Side-chain requirements of a minibinder directed against AlpA

The target is AlpA, a predicted DNA-binding transcriptional regulator from Actinomycetes; the sequence used may represent one domain of it. Its site combines a helical face bearing exposed tyrosines with neighbouring strands and loops, and is rich in basic residues.

Target sequence: MSMANLDGLVSAPQAAELLGISVKTLYRNSYVYDDFPRPVKVGRTVLYDPTALHAWRHEHPPRRSTK

Starting minibinder, 86 residues: QPAYPFYEGPEFAEVGLSEEEQEIFMSIHGSDPKRFIRLVRRRAPRAGERLERAMRRFARTGSLRPVARVIARHRREMLEVAREMQ

Predicted structure:
């Protein structure tokens, strides 16, 4: 794996969109869940691995709701 | 898809973070929030306690205003921690 390869990484808004949540909820998950994917910091920007986000969502499926 | 800087999203326009406060916020949420809180507590125990309460309120309610207030109140100490974590 290339350590400098940023291809395929996504911004926080894109990560939230992939998970079907708001950016605020993305940040809440980062605080609430110890296993939430940690982003890569590039300067003042954070980038997420969408594969890690998808895997995390699979392990934490949305709540089952009758509504 | 448009790319936004993390700190310029529409969700943050309401709280009016300065450039330095955005840097602090990025260090809290863009890395390890619990480690950030721990480092703040070492430098300034009351600031760390206030940040932890604000983060718990954010987790419960979704409101960023308590976090923004604590960041603004303790800007210097938190900026030092943010830069230590880089």
């Amino acid at each position: 794996m290339s350590m400098a390869n940023l291809d395929g990484l996504v911004s926080a808004p894109q990560a939230a969109e992939l998970l079907g949540i708001s950016v605020k909820t993305l940040y809440r998950n980062s605080y609430v869940y110890d296993d939430f994917p940690r982003p890569v910091k590039v300067g003042r920007t954070v980038l997420y691995d969408p594969t890690a986000l998808h895997a995390w969502r699979h392990e934490h499926p949305p709540r089952r709701s009758t509504k | 898809q448009p790319a936004y800087p993390f700190y310029e999203g529409p969700e943050f326009a309401e709280v009016g973070l300065s450039e330095e406060e955005q840097e602090i916020f990025m260090s809290i949420h863009g890395s390890d929030p619990k480690r950030f809180i721990r480092l703040v507590r070492r430098r300034a125990p009351r600031a760390g306690e206030r940040l932890e309460r604000a983060m718990r309120r954010f987790a419960r309610t979704g409101s960023l205003r308590p976090v923004a207030r604590v960041i603004a109140r303790h800007r210097r100490e938190m900026l030092e921690v943010a830069r230590e974590m880089q």

The target's helical face presents Lys24, Tyr27, Arg28 and Tyr31, while Arg38, Lys41, Arg44 and Val46 line the adjoining surface. All structures and binding outcomes here are computed, and none has been tested by experiment. Each mutant is built from and compared with the reference, the best design up to that point.

1. M26Y and G30R alter binder helix 2, where Met26 rests against target Arg44 and Val46, and Gly30 grazes target Pro39, Lys41 and Val46. Checked in silico, the pair looks like a downgrade, and the reference stands. The mutant cannot be placed reliably, but two larger side chains may crowd this surface, with the arginine also bringing positive charge near target Lys41.

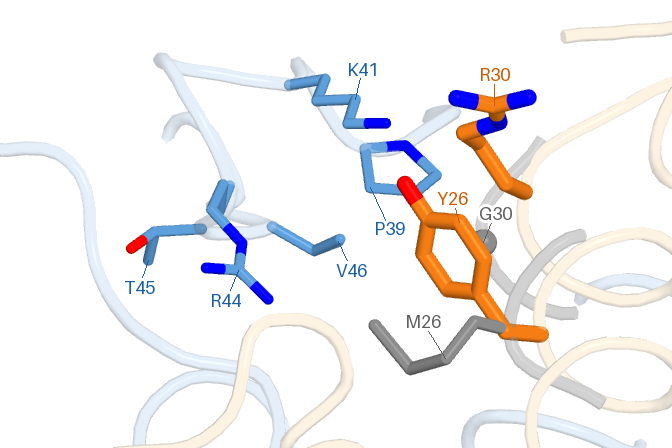
G30R and M26Y near target Pro39, Lys41, Arg44 and Val46, with old side chains gray, new ones orange and target residues blue. These views use one predicted model apiece and draw its polar contacts as dashes; the description keeps to bonds found in a majority of the models.

2. S31K replaces a helix 2 serine that lightly touches target Arg38, and M55E a helix 4 methionine lying against target Tyr31. The sequence containing both is predicted to bind far more loosely and is dropped. No dependable pose emerges. Either a lysine beside an arginine or a carboxylate against an aromatic ring could be responsible.

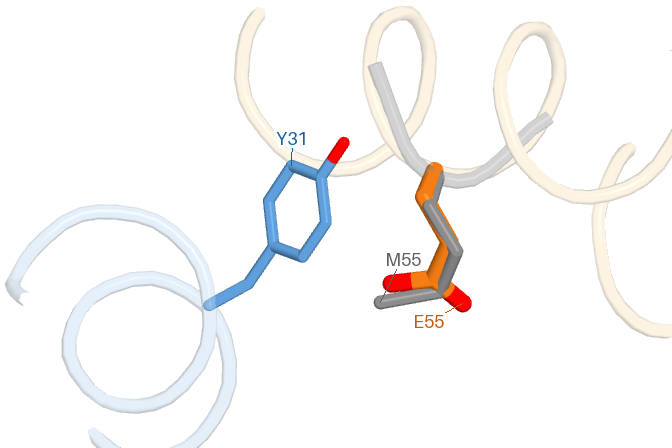
M55E beside target Tyr31, with the mutant laid onto the earlier design's pose.

3. K34Q and L64T affect helices 3 and 5. Binder Lys34 contacts target Tyr31 and forms a salt bridge with target Asp34, while binder Leu64 meets target Lys24. Relative to the reference, predicted binding deteriorates, so neither is kept. The new arrangement is uncertain, although neutral glutamine cannot preserve the salt bridge and threonine offers less nonpolar surface.

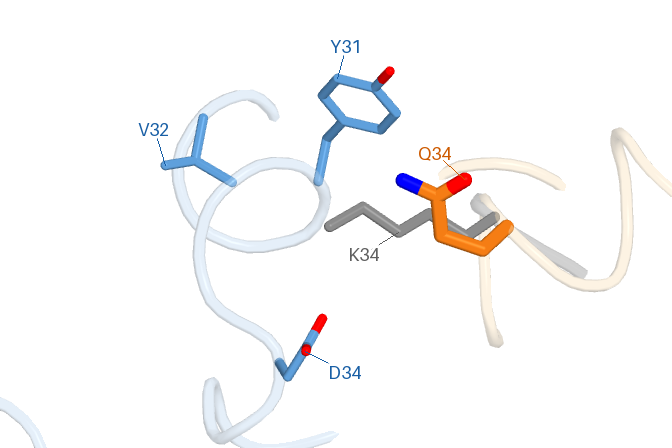
K34Q with target Tyr31, Val32 and Asp34.

4. Y4F removes the hydroxyl from a loop tyrosine that brushes target Ser11, and E11D shortens a helix 1 glutamate resting on target Lys24. With these replacements, the binder is expected to bind about as strongly, and the reference is unchanged. Binder Phe4 now skims target Thr45, and binder Asp11 only just reaches target Lys24, suggesting that both positions are peripheral in this design.

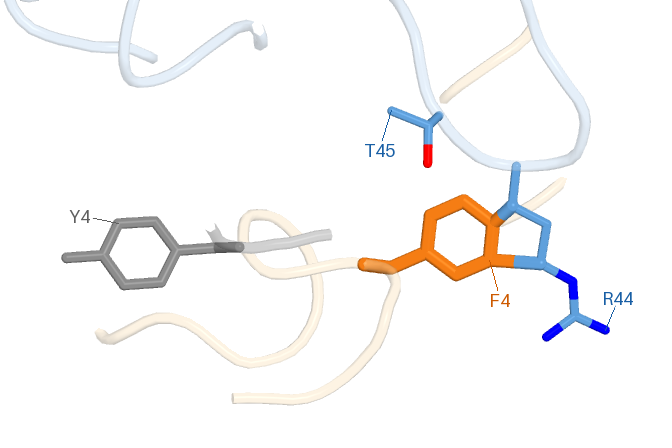
Y4F near target Arg44 and Thr45, with the old binder laid onto the new pose.

5. Y4N changes the same loop tyrosine, while F58E replaces a helix 4 ring seated against target Lys24, Tyr27 and Arg28. The pair seems to diminish predicted affinity and is discarded. There is no reliable structure, but the result suggests that a complementary charge may not make up for lost aromatic packing.

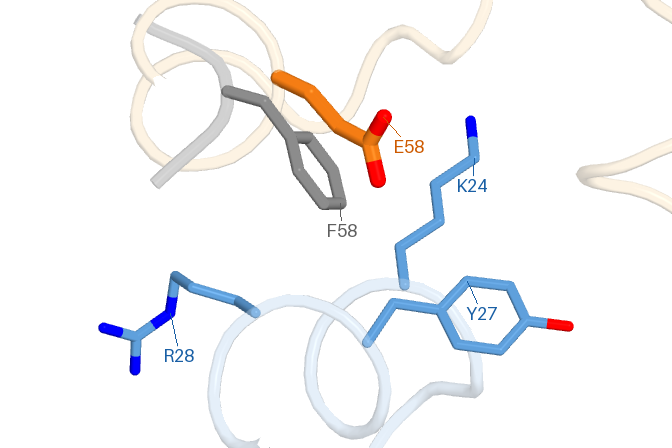
F58E among target Lys24, Tyr27 and Arg28.

6. K34N replaces the lysine paired with target Asp34. It comes with A59W in helix 4, where the alanine lies against target Tyr31 and hydrogen-bonds through the backbone to target Arg28. According to the structural model, the pair decreases binding, and the reference stays. The pose is unresolved; a missing salt bridge and an oversized indole are both plausible causes.

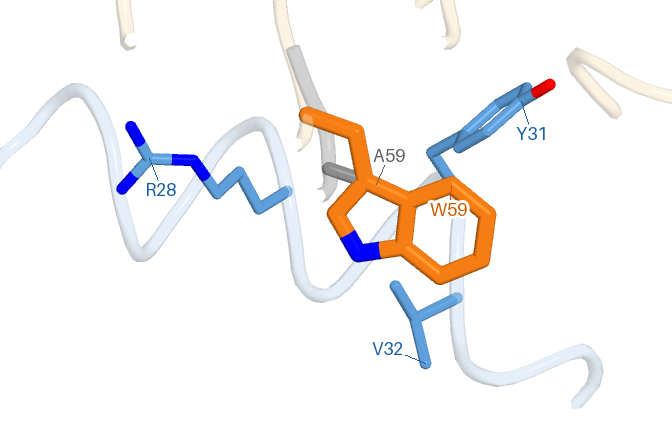
A59W with target Arg28, Tyr31 and Val32.

7. F58I replaces the ring contacting target Lys24, Tyr27 and Arg28, and L64F the leucine beside target Lys24. Evaluated in silico, this mutant looks like a large downgrade and is set aside. It has no trustworthy pose. Branched isoleucine probably cannot cover the same surface, and a ring at binder position 64 apparently does not compensate.

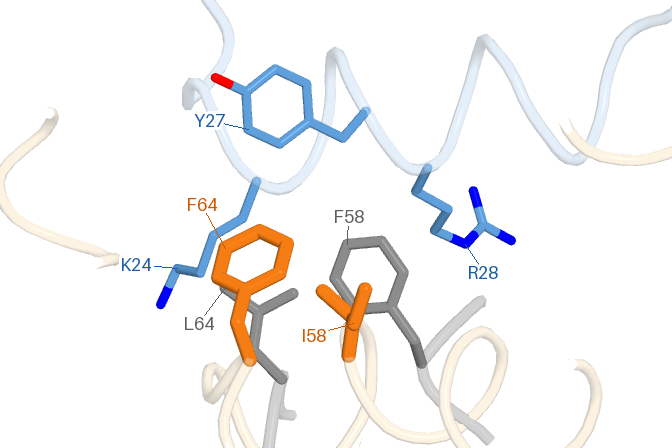
F58I and L64F near target Lys24, Tyr27 and Arg28.

8. E23D shortens a helix 2 glutamate with no persistent target contact, and M55F replaces the methionine on target Tyr31. The resulting sequence is predicted to bind more tightly and becomes the reference. Binder Asp23 forms a salt bridge with target Lys41 and leans on target Arg44, while binder Phe55 meets target Tyr31. Elsewhere, binder Phe6 and Pro33 reach target Arg44 and Ser30 respectively, binder Asp32 pairs with target Arg38, and binder Leu64 leaves target Lys24. Charge pairing and ring-to-ring packing may both contribute.

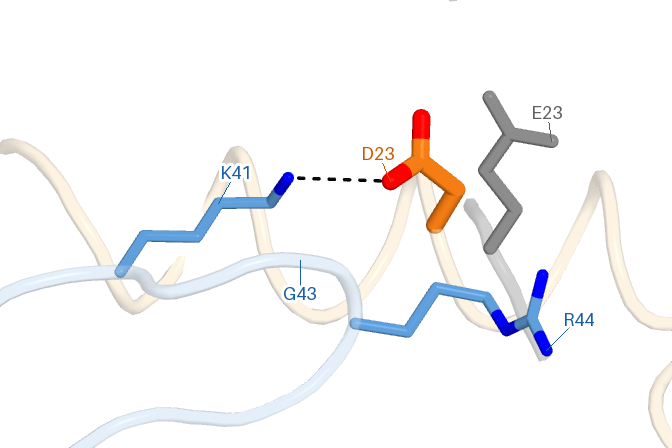
E23D with target Lys41, Gly43 and Arg44.

9. G30A adds a methyl group where the binder grazes target Pro39, Lys41 and Val46, and G62E replaces a loop glycine with a backbone hydrogen bond to target Lys24. Relative to the reference, computed binding improves, and both are carried forward. Binder Ala30 makes only light contact, whereas binder Glu62 hydrogen-bonds to target Thr25 and lies against target Arg28. Binder Glu11 gains a hydrogen bond to target Tyr27 and binder Glu14 a salt bridge to target Lys24, though some packing on target Lys24 and Tyr31 is lost. An acid plausibly suits this basic edge, and alanine may steady helix 2.

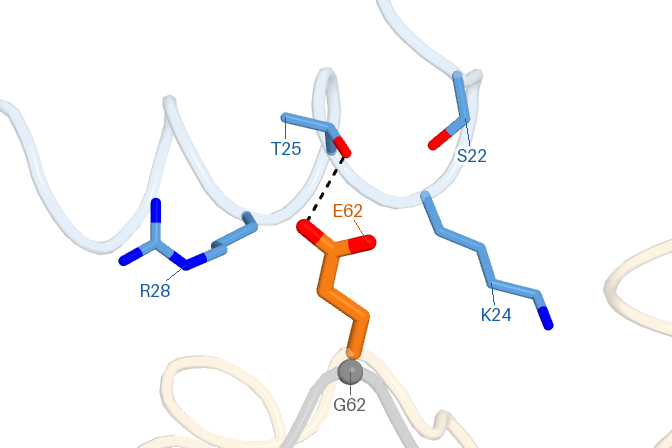
G62E near target Ser22, Lys24, Thr25 and Arg28.

10. F12V and F55V replace rings in helices 1 and 4 that rest on target Tyr27 and Tyr31, respectively. So edited, the binder is expected to bind far less strongly, and the reference holds. Binder Val55 still meets target Tyr31, but binder Val12 scarcely reaches target Tyr27, which also loses binder Glu11. Valine is probably too small to cover these tyrosines well.

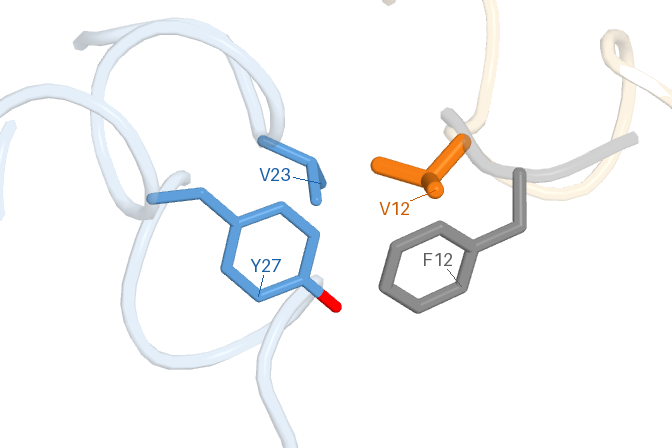
F12V beside target Val23 and Tyr27, with the old binder laid onto the new pose.

11. Y7L replaces a loop tyrosine lying on target Pro13, and A59Y enlarges the alanine next to target Arg28 and Tyr31. Together they seem to diminish predicted affinity greatly and are rejected. No pose can be assigned with confidence. As with tryptophan, binder position 59 may lack room for a ring, although Y7L could share the blame.

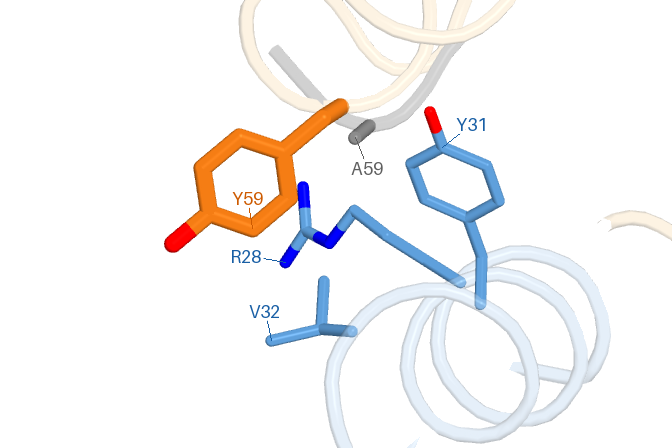
A59Y with target Arg28, Tyr31 and Val32.

12. Y4F, at a tyrosine now touching target Leu47, is combined with H29F in helix 2. Binder His29 contacts target Tyr27 and Val46 and hydrogen-bonds to target Ser30 and Tyr48. In the structural model, the pair decreases binding and is not retained. Binder Phe4 meets target Thr45, binder Phe29 merely brushes target Tyr27 and Ser30, and the pose shifts, separating binder Tyr7 from target Pro13. Since Y4F was tolerated earlier, the lost hydrogen bonds are the likelier cause.

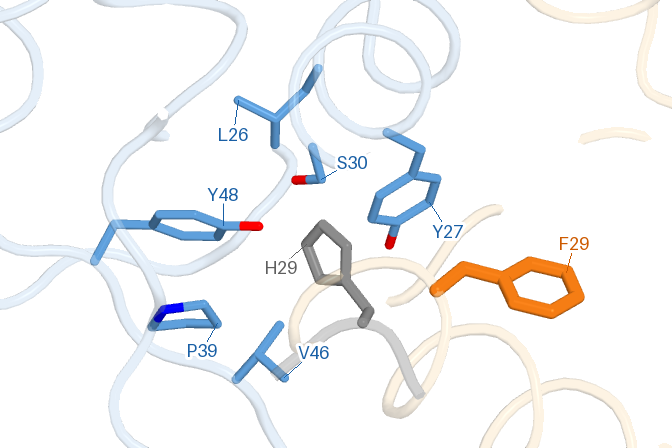
H29F among target Tyr27, Ser30, Val46 and Tyr48.

13. E19Q in helix 2 and D32E in the following loop alter acids that form salt bridges with target Arg44 and Arg38, respectively. Checked in silico, the mutant looks like a downgrade, leaving the reference in place. Binder Gln19 has no stable contact and binder Glu32 only grazes target Lys41. The binder also shifts, losing contacts with target Pro13 and Tyr27, which may matter more than the charge pairs themselves.

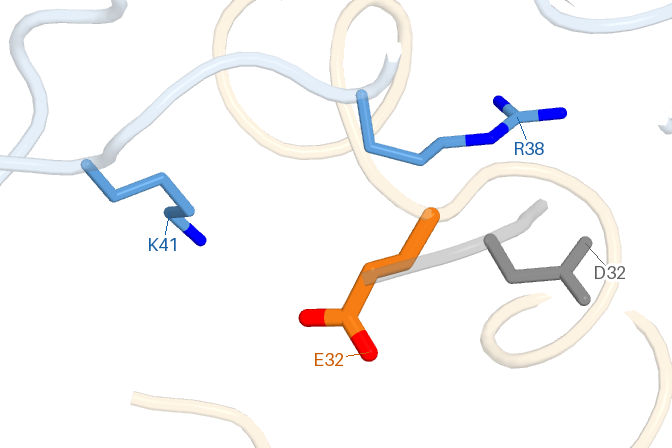
D32E near target Arg38 and Lys41.

14. H29Q replaces the histidine bonded to target Ser30 and Tyr48, and S31V the serine skimming target Arg38. The sequence containing them is predicted to bind more tightly and is adopted as the reference. Binder Gln29 keeps the contact with target Tyr27 and the hydrogen bond to target Ser30, while binder Val31 remains marginal. Comparison with phenylalanine suggests that position 29 benefits from a polar group, but the contacts, including a new one between binder Arg56 and target Tyr31, do not clearly explain the gain.

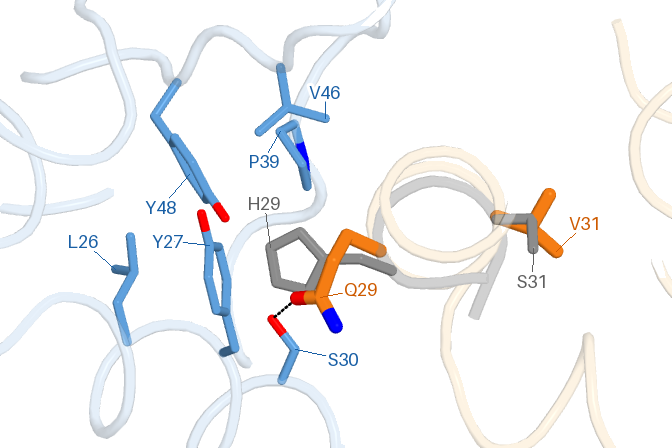
H29Q and S31V with target Tyr27, Ser30, Pro39 and Tyr48.

15. K34R replaces the lysine engaging target Tyr31 and Asp34, and L64Y a leucine that again touches target Lys24. With both replacements, the binder is expected to bind far less strongly, so neither is kept. Binder Arg34 preserves the salt bridge and adds a hydrogen bond to the backbone of target Val32, while binder Tyr64 lies against target Tyr27. These contacts do not account for so large a loss.

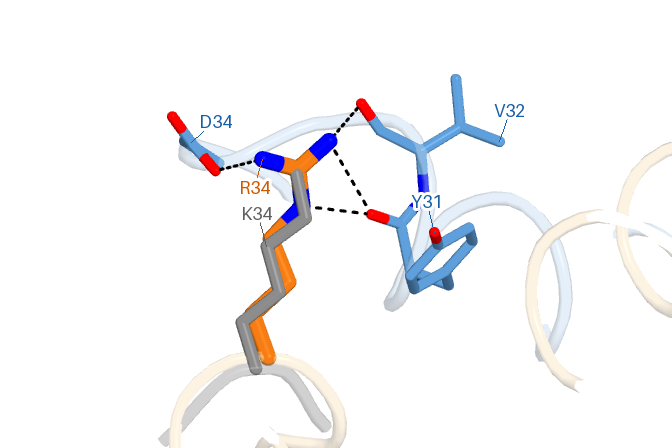
K34R beside target Tyr31, Val32 and Asp34.

16. E19P and D32G remove acids that, in the current reference, touch target Arg44 and Arg38 without forming salt bridges. The pair seems to enhance predicted affinity and is carried forward. Binder Pro19 stays against target Arg44, and binder Gly32 hardly reaches target Arg38. No added contact explains the gain; proline early in a helix and glycine in a loop may favour the required backbone shape.

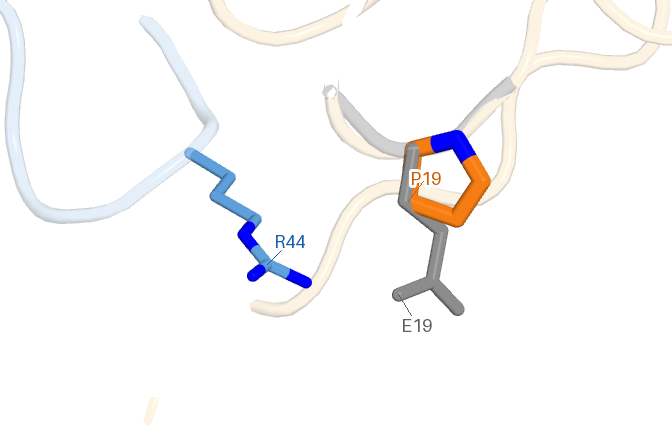
E19P beside target Arg44.

17. M26A trims the methionine now resting on target Lys41 and Val46, and R41K changes a helix 3 residue with no lasting target contact. According to the structural model, binding is essentially unaffected, and the reference is retained. Binder Ala26 contacts target Lys41, Arg44 and Thr45, binder Gln22 reaches target Arg44, and binder Lys41 stays unengaged. A long side chain therefore appears unnecessary at binder position 26.

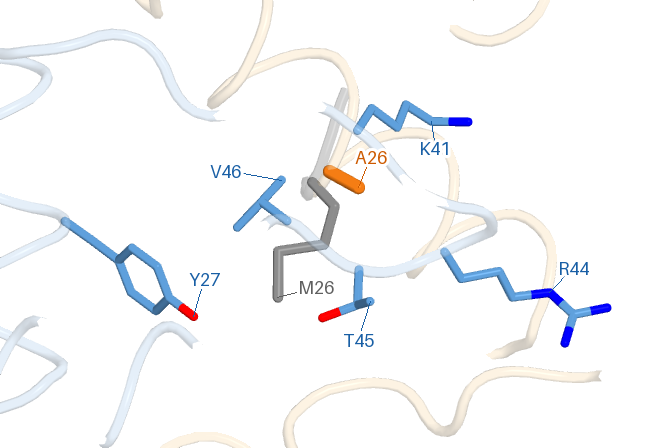
M26A near target Lys41, Arg44, Thr45 and Val46.

The best design is mutant 16, which carries E19P, E23D, H29Q, G30A, S31V, D32G, M55F and G62E. It is predicted to bind far better than the starting design, through a confidently modelled interface.

Final sequence: QPAYPFYEGPEFAEVGLSPEEQDIFMSIQAVGPKRFIRLVRRRAPRAGERLERAFRRFARTESLRPVARVIARHRREMLEVAREMQ

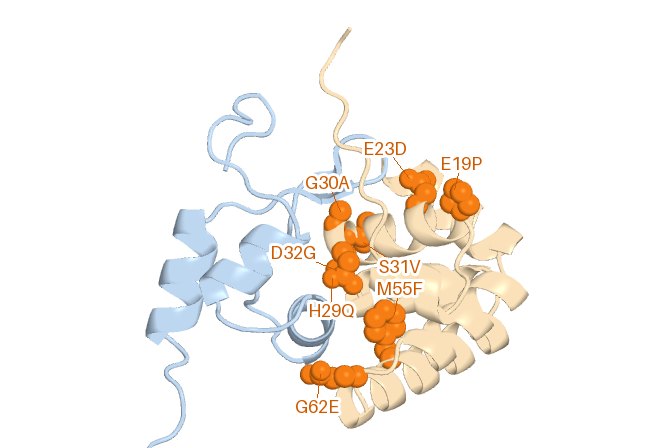
The final complex, with the target pale blue, the binder pale orange and side chains that differ from the start as orange spheres.

The predictions favour a binder that surrounds the target's exposed tyrosines. Binder Phe12, Phe25 and Phe58 cover target Tyr27, while binder Pro33, Lys34, Phe55 and a small Ala59 enclose target Tyr31. Around this core, binder Glu14, Asp23 and Glu62 place acids against target Lys24, Lys41 and Arg28, and binder Lys34 pairs with target Asp34. Binder Glu11 and Gln29 supply hydrogen bonds to target Tyr27 and Ser30. Not every target arginine needs an acid, since proline and glycine serve at binder positions 19 and 32.

The predictions disfavour shrinking or charging the binder's aromatic core, placing bulky residues at positions 30 and 59, putting a nonpolar ring at 29, and replacing Lys34 or Leu64. Because every mutant carries two replacements, these preferences for individual positions remain inferences.